Notes on designing a minibinder against a Streptomyces PIN domain-containing protein

The feature that stands out on this target is a tryptophan on a helix, lining a greasy pocket just beside the edges of two strands. The target is a PIN domain-containing protein from Streptomyces, and the binder is a 63-residue minibinder. Every structure and every verdict below was computed; nothing was measured in a lab.

Target sequence: MIILDTNILYTGPDNVTTDLLRTIGTSEVERVGLPAVALAELVAHKVVPFRKRYEKAASAWEGVAEDTPWHIPQHLPPVDLTRLDEHWRRRFGEVAETIVGSEDVLHEALVREANLLPPCKLVGEGEGRKGHKVGARDAAIWLTAVEYARRHPEETVYFVSSNTDDFGDGTSYPFPMDKDIEGLVSRDSVSII
Starting binder sequence: MLKIKEGKNGLKIIEVTEENLEEVKEYIKKNPKKLGKEIASILAQSLEDLEDVIIITFPSRKN

Computed backbone of the complex, before any changes:
């Protein structure tokens, strides 16, 4: 099982990486999985900019309608954000199966963020600003992959991430990530490319 | 042409370009089931504008 972090599919489903994923899936050489939290982030990355662009366009259209001395539609056609969300979920589902983390994984991820435990951290601190706690989604993705590996001892699992800063060098992991992987890794467990 | 490098621990690193993509696909199809870590590395090498990719392996425990 190859489990992908969000960043692996960030540029969308129409690139070299996605073409390779389709080849891997159709040839059955390996299974490719995407944590449900990572899927949600990828879909939001498509839907949120679309919603914001529509809001801007609708506001600009109101100005055009105000300045037009004859009858035109007062509003742009409504958009279907639910349909767009379903579209992108389907597109990503074509290249990876969804791995659903347990409720305990999701709870632990939030607790780690609250306590600033790795991979969670504080960002935006300085010059009188107290900053914001981040990383619960990164923790949920990590813990989903770890949980899958614990539940499937018959499988070799490859977790693939472009976020090398959060996951250590493979010889040691910051607490509590070192406890997460107890009994799961060997000397050759990490490759940096 | 496939450009194959040897990485750490005997890992084959295959460079992926738009020019060799069809050859890389054929390589994947011809070498099934023995290439799990190499498949992950091929995916890593296909990423645009990413300098570093980590692959963390949780080996089969065979119990």

The tryptophan is W142. In the starting model, the binder's F58 filled the pocket it forms with target residues A149, V157, I181, L184 and V185. F58 ends a binder strand (residues 53 to 58) that ran between two target strands: I54, I56 and F58 paired through their backbones with S161, F159 and V157, while V53, I55 and T57 paired with I193, S191 and S189. Two binder helices covered a second greasy patch around the target's I2, L20 and I24. In each round, substitutions were made in the parent sequence, and they were kept only if the set was predicted to be advantageous.

Round 1 made L21->V in the first helix and S60->L in the loop after the strand. The pair was predicted to be damaging. L21 had packed on the target's V16 and L20, and V21 kept only L20. The S60 side chain had hydrogen-bonded to the backbone of P153 and E154, and its own backbone to T156; L60 merely packed on P153. Leucine's extra bulk may have disturbed that loop, though the two changes can't be separated.

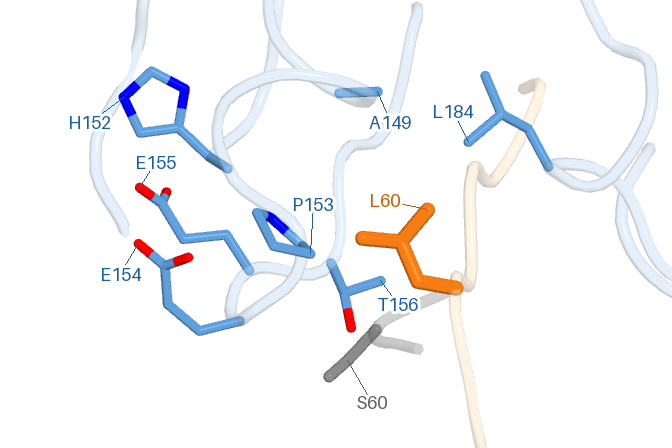
Close-up of S60->L (old side chain gray, new one orange, target blue), with target residues P153, E154 and T156 among those drawn. These views use one predicted model apiece and draw its polar contacts as dashes; the text goes by what most predictions agree on, which may be fewer bonds.

Round 2 combined L11->Q in a strand with I28->F and P32->G in the first helix. Together they were predicted to be damaging, and the model no longer settled on a trustworthy interface. Before, I28 had packed on the target's I24 and V29, while L11 sat near S191 and P32 near V29. Glutamine is polar where leucine was greasy, which may have contributed, but nothing here isolates one culprit.

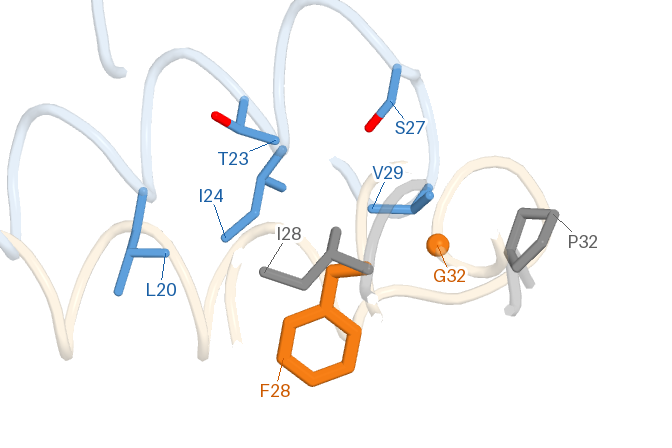
Close-up of I28->F and P32->G, laid onto the earlier design's pose, near target residues L20, I24 and V29.

Round 3 tried L21->V again, now with S46->I in the second helix and I55->V in the strand. This set, too, was predicted to be damaging, and the interface could not be modelled with confidence. S46 had hydrogen-bonded to the target's T17 through both side chain and backbone, and I55 had packed on Y158 and I193. Isoleucine can't replace the serine's hydroxyl and is bulkier, a plausible part of the loss.

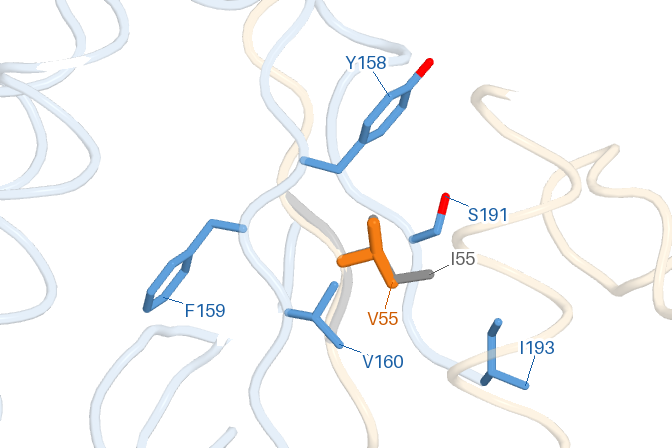
Close-up of I55->V with target residues Y158, S191 and I193 among those drawn.

Round 4 brought P32->A, A40->L in the second helix and I54->L in the strand. The trio was predicted to be advantageous, so all three entered the parent sequence. A40 had made little contact, whereas L40 packed on the target's I2 and Y158. L54 kept its backbone pairing with S161 but moved its packing from T164 and V190 to F167 and I192. A32 stayed near V29. The larger side chain at 40 probably covered more greasy surface, although I28 lost its packing on I24 and V29.

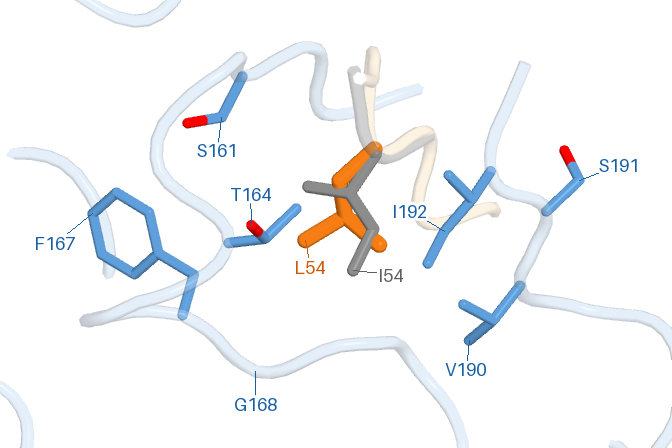
Close-up of I54->L with target residues S161, F167, V190 and I192 among those drawn.

Round 5 paired K25->E in the first helix with S60->A. The pair was predicted to be tolerated, essentially neutral, and the parent sequence stayed as it was. E25 still packed on the target's T23 and gained a hydrogen bond to it. A60 gave up the side-chain bonds to P153 and E154 but kept its backbone bond to T156 and its packing on E155. Alanine is small, so it probably left the loop undisturbed.

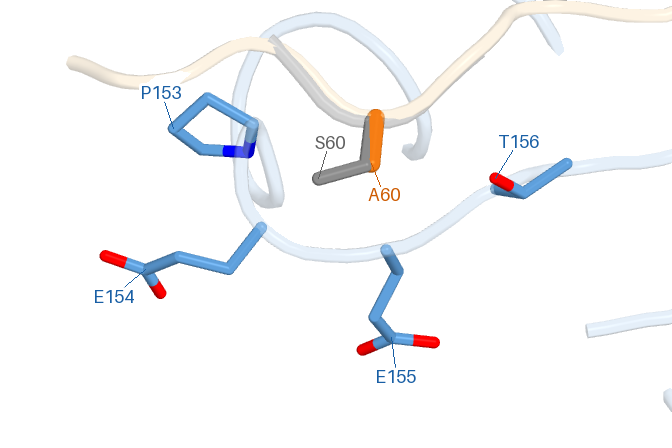
Close-up of S60->A with target residues P153, E154, E155 and T156.

Round 6 put K25->G alongside V53->R at the start of the strand. This was predicted to be strongly damaging, with no reliable interface left. K25 had packed on the target's T23, and V53 had paired through its backbone with I193. A long, charged arginine probably sits poorly beside I193, though the glycine, which loosens helices, may share the blame.

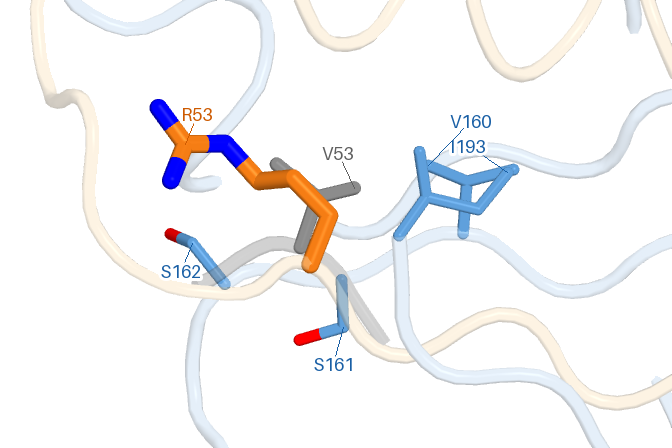
Close-up of V53->R with target residues V160, S161, S162 and I193.

Round 7 joined S46->P with T57->I in the strand. The prediction was strongly damaging, and the interface again could not be placed with confidence. S46 still held T17 as before. T57 had packed on the target's Y158 and S189, paired with S189 through its backbone, and hydrogen-bonded to that residue's backbone through its side chain. Proline tends to disrupt helices, a likely contributor, and isoleucine has no hydroxyl to offer S189.

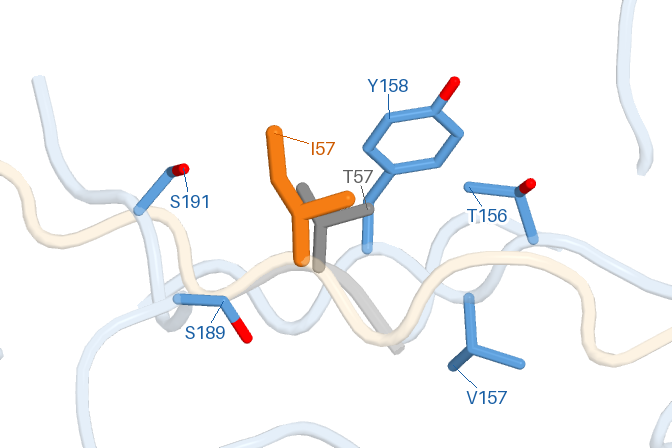
Close-up of T57->I with target residues Y158, S189 and S191 among those drawn.

Round 8 set L21->K, S46->E and F58->Y together. They were predicted to be strongly damaging, and no dependable interface came out. L21 had packed on the target's V16, D19 and L20, S46 had bonded to T17, and F58 had filled the W142 pocket. Tyrosine is nearly phenylalanine with a hydroxyl added, and that polar group may be unwelcome among greasy side chains; the two new charges confuse the picture.

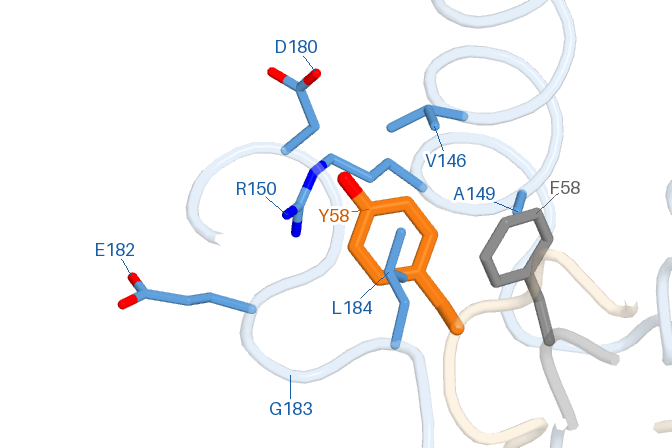
Close-up of F58->Y, laid onto the earlier design's pose, with target residues V146, A149 and L184 among those drawn.

Round 9 tested L35->M at the end of the first helix with L54->I, which restored the original residue at 54. The pair was predicted to be tolerated, with no real change, so the parent sequence kept both leucines. M35 still packed on the target's V29. I54 kept its pairing with S161 and packed on T164 instead of F167 and I192. These side chains are similar in size and greasiness, which probably explains the result.

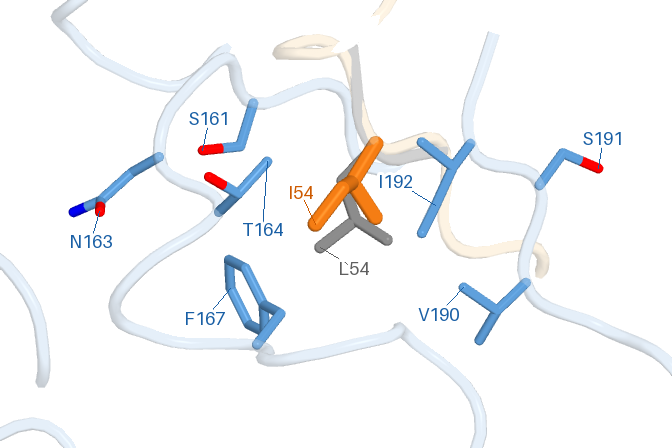
Close-up of L54->I with target residues S161, T164, F167 and I192 among those drawn.

Round 10 made S41->D in the second helix and L50->I in the loop before the strand. The pair was predicted to be advantageous, and both joined the parent sequence. Yet the contacts barely moved: D41 stayed near the target's I193 as S41 had, and I50 packed on S162 just as L50 had. They don't explain the gain.

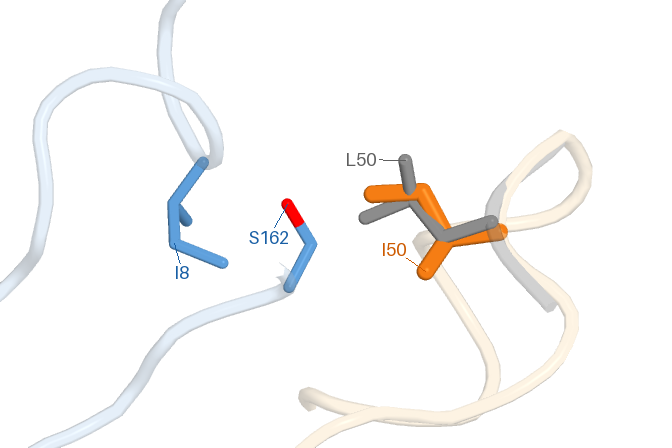
Close-up of L50->I with target residues I8 and S162.

Round 11 carried K29->L in the first helix and V53->T. This was predicted to be strongly damaging. L29 kept the packing on the target's T23 and added S27, and T53 kept its backbone pairing with I193. Elsewhere, L35 lost V29 and I42 lost L20. Threonine is more polar than valine, which may suit I193 less, but the contacts don't account for so large a drop.

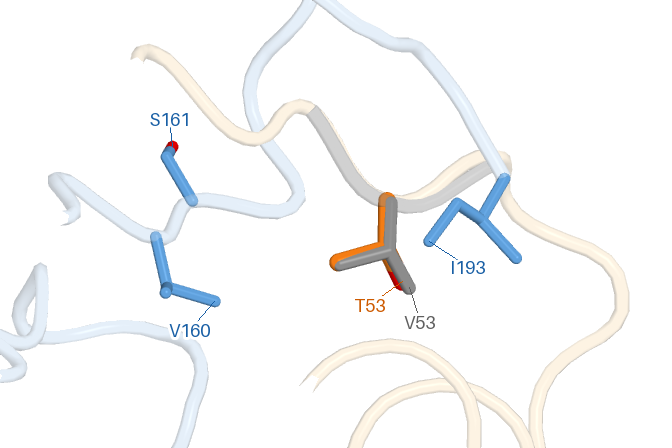
Close-up of V53->T with target residues V160, S161 and I193.

Round 12 grouped E51->D in the loop with I56->N and F58->V in the strand. The set was predicted to be strongly damaging, and confidence in the interface was lost. I56 had packed on the target's W142, F159, Y173 and V190, and F58 on the neighboring pocket. Asparagine is polar and valine much smaller than phenylalanine, so this greasy region was probably left poorly filled. E51 had only sat near I193.

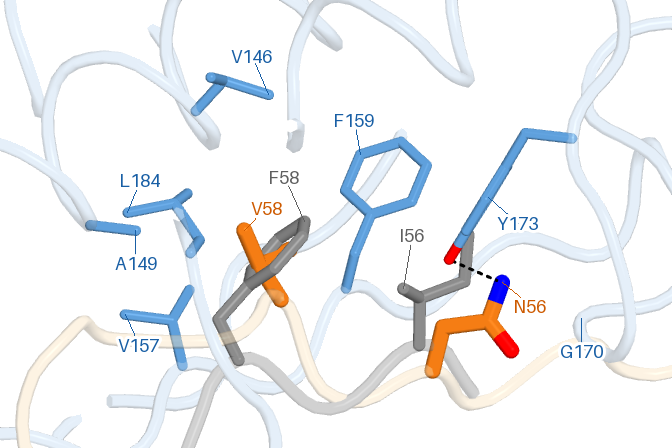
Close-up of F58->V and I56->N with target residues A149, F159, Y173 and L184 among those drawn.

Round 13 placed Q45->S and S46->A side by side in the second helix. The pair was predicted to be strongly advantageous, and both were carried into the parent sequence. A46 lost the side-chain bond to the target's T17 but kept the backbone one, and it now packed on L20. S45 lay near L20, where Q45 had lain near I193. Binder residues V16 and V24 also gained packing on L20, and N9 a bond to the backbone of I192. Smaller side chains may have let the helix sit closer.

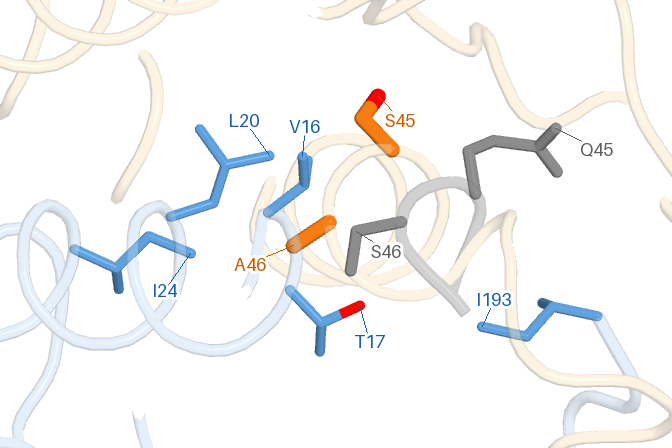
Close-up of S46->A and Q45->S with target residues T17, L20, I24 and I193 among those drawn.

Round 14 tried L43->V in the second helix and D52->E just before the strand. It was predicted to be strongly damaging. V43 still packed on the target's I2, and E52 gained a backbone pairing with I193. Against that, K8 lost its packing on I193 and N9 its bond to I192. Valine is smaller than leucine and may fill less of the patch, but the two effects remain tangled.

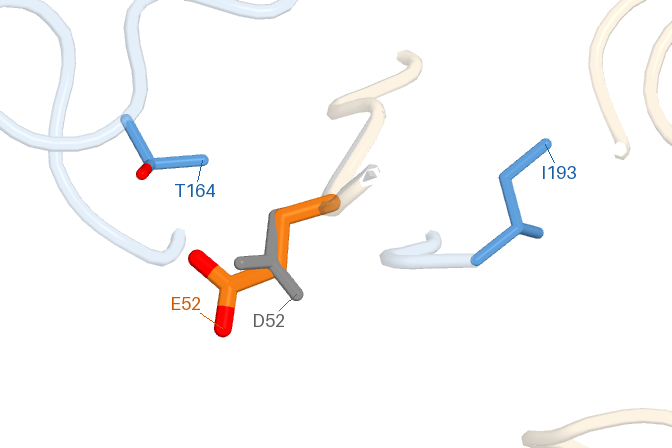
Close-up of D52->E with target residues T164 and I193.

Round 15 introduced L35->W and P59->D, the latter just after the strand. The outcome was predicted to be strongly damaging, even though W35 still packed on the target's V29 and D59 gained a hydrogen bond to T156 and a backbone pairing with L184. P59 had only sat near those residues, V185 and S189. A charge beside L184 and V185 may be costly, as may tryptophan's bulk; the new contacts alone would not have suggested this result.

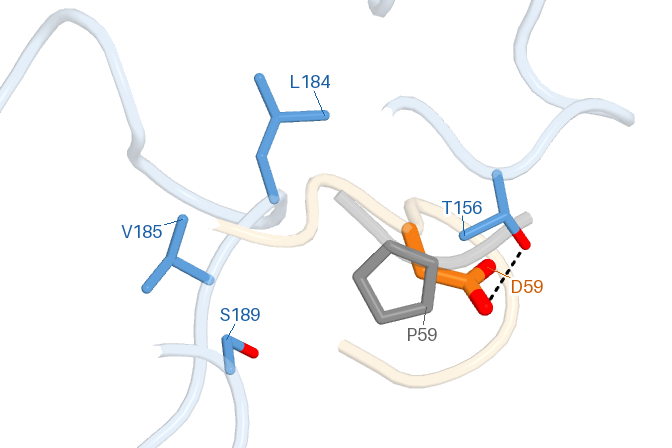
Close-up of P59->D with target residues T156, L184, V185 and S189.

Round 16 matched I50->F with F58->Q. Strongly damaging was the prediction, without a believable interface. I50 had packed on the target's I8, and F58 had remained in the W142 pocket. Glutamine is polar and not aromatic, so it was probably a poor filling for that pocket, while the part played by F50 is unknown.

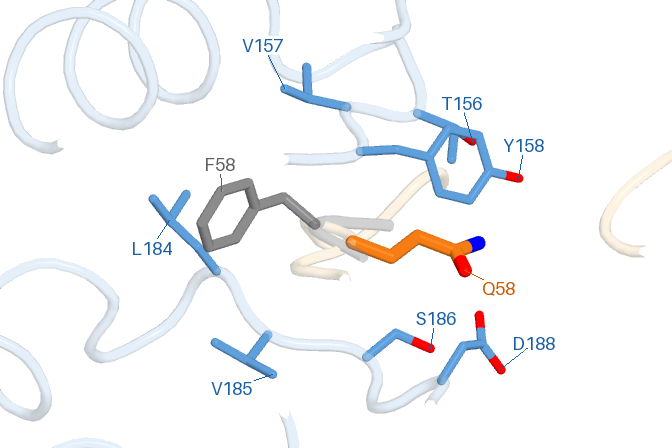
Close-up of F58->Q with target residues V157, L184 and V185 among those drawn.

Round 17 mixed L11->D with V16->L in the loop before the first helix. This was predicted to be strongly damaging. L16 packed on the target's L20 just as the binder's V16 had, and D11 stayed near I193 like L11 before it. I56 lost its packing on Y173. A negative charge near greasy I193 is a plausible cause, although the contacts show little of it.

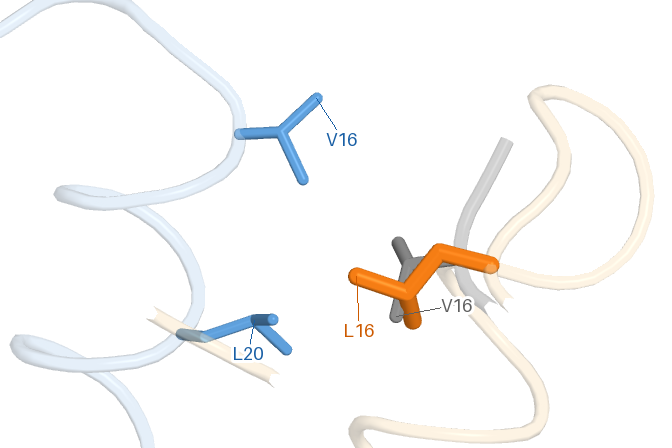
Close-up of the binder's V16->L with target residues V16 and L20.

Round 18 made D49->P in the loop after the second helix and I56->M in the strand. The pair was predicted to be damaging, so the parent sequence stood. P49 stayed near the target's T17, as D49 had. M56 kept its backbone pairing with F159 and its packing on W142 and Y173, gained V185 and V190, but lost side-chain packing on F159. F58 also lost W142. Methionine's longer, more flexible chain may fit less neatly here.

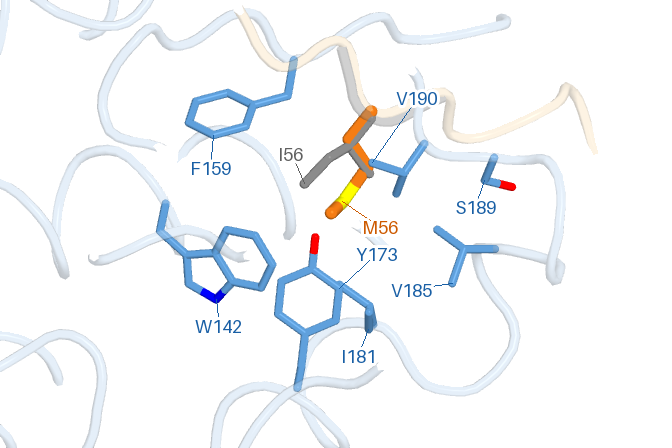
Close-up of I56->M with target residues W142, F159, Y173 and V190 among those drawn.

The best design overall was therefore the parent sequence left by round 13, carrying P32->A, A40->L, S41->D, Q45->S, S46->A, L50->I and I54->L. It was predicted to be far better than the start.

Final binder sequence: MLKIKEGKNGLKIIEVTEENLEEVKEYIKKNAKKLGKEILDILASALEDIEDVLIITFPSRKN

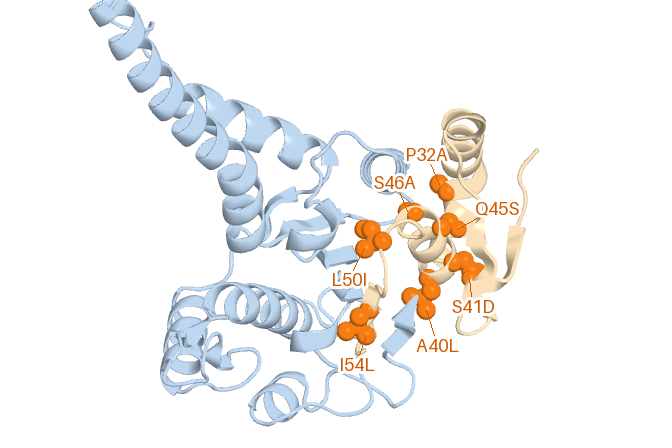
The whole final complex, target pale blue and binder pale orange, with the side chains that differ from the start as orange spheres.

What does this target want from a binder? The predictions favor a strand running between its two strands, with phenylalanine at 58 in the W142 pocket: tyrosine, valine and glutamine all appeared in strongly damaging sets. Position 56 favors isoleucine over asparagine or methionine, and 53 favors valine over arginine or threonine. Position 54 is more forgiving, since leucine and isoleucine came out alike. T57 is best left alone, given its one poor trial.

On the helices, the predictions favor greasy side chains facing the target's I2, L20 and I24: leucine at 21 and 43, and probably at 40. Position 46, next to T17 and L20, favors a small residue; alanine came with the largest gain, while isoleucine, proline and glutamate all appeared in losing sets. L11, near I193, is better not made polar or charged. At 60, serine or alanine looks acceptable and leucine doubtful. K25 can form a salt bridge with the target's D19, yet glutamate there was tolerated, so that charge doesn't look essential. Nearly all of these substitutions were tried in company, so treat each lesson as a lead to test singly.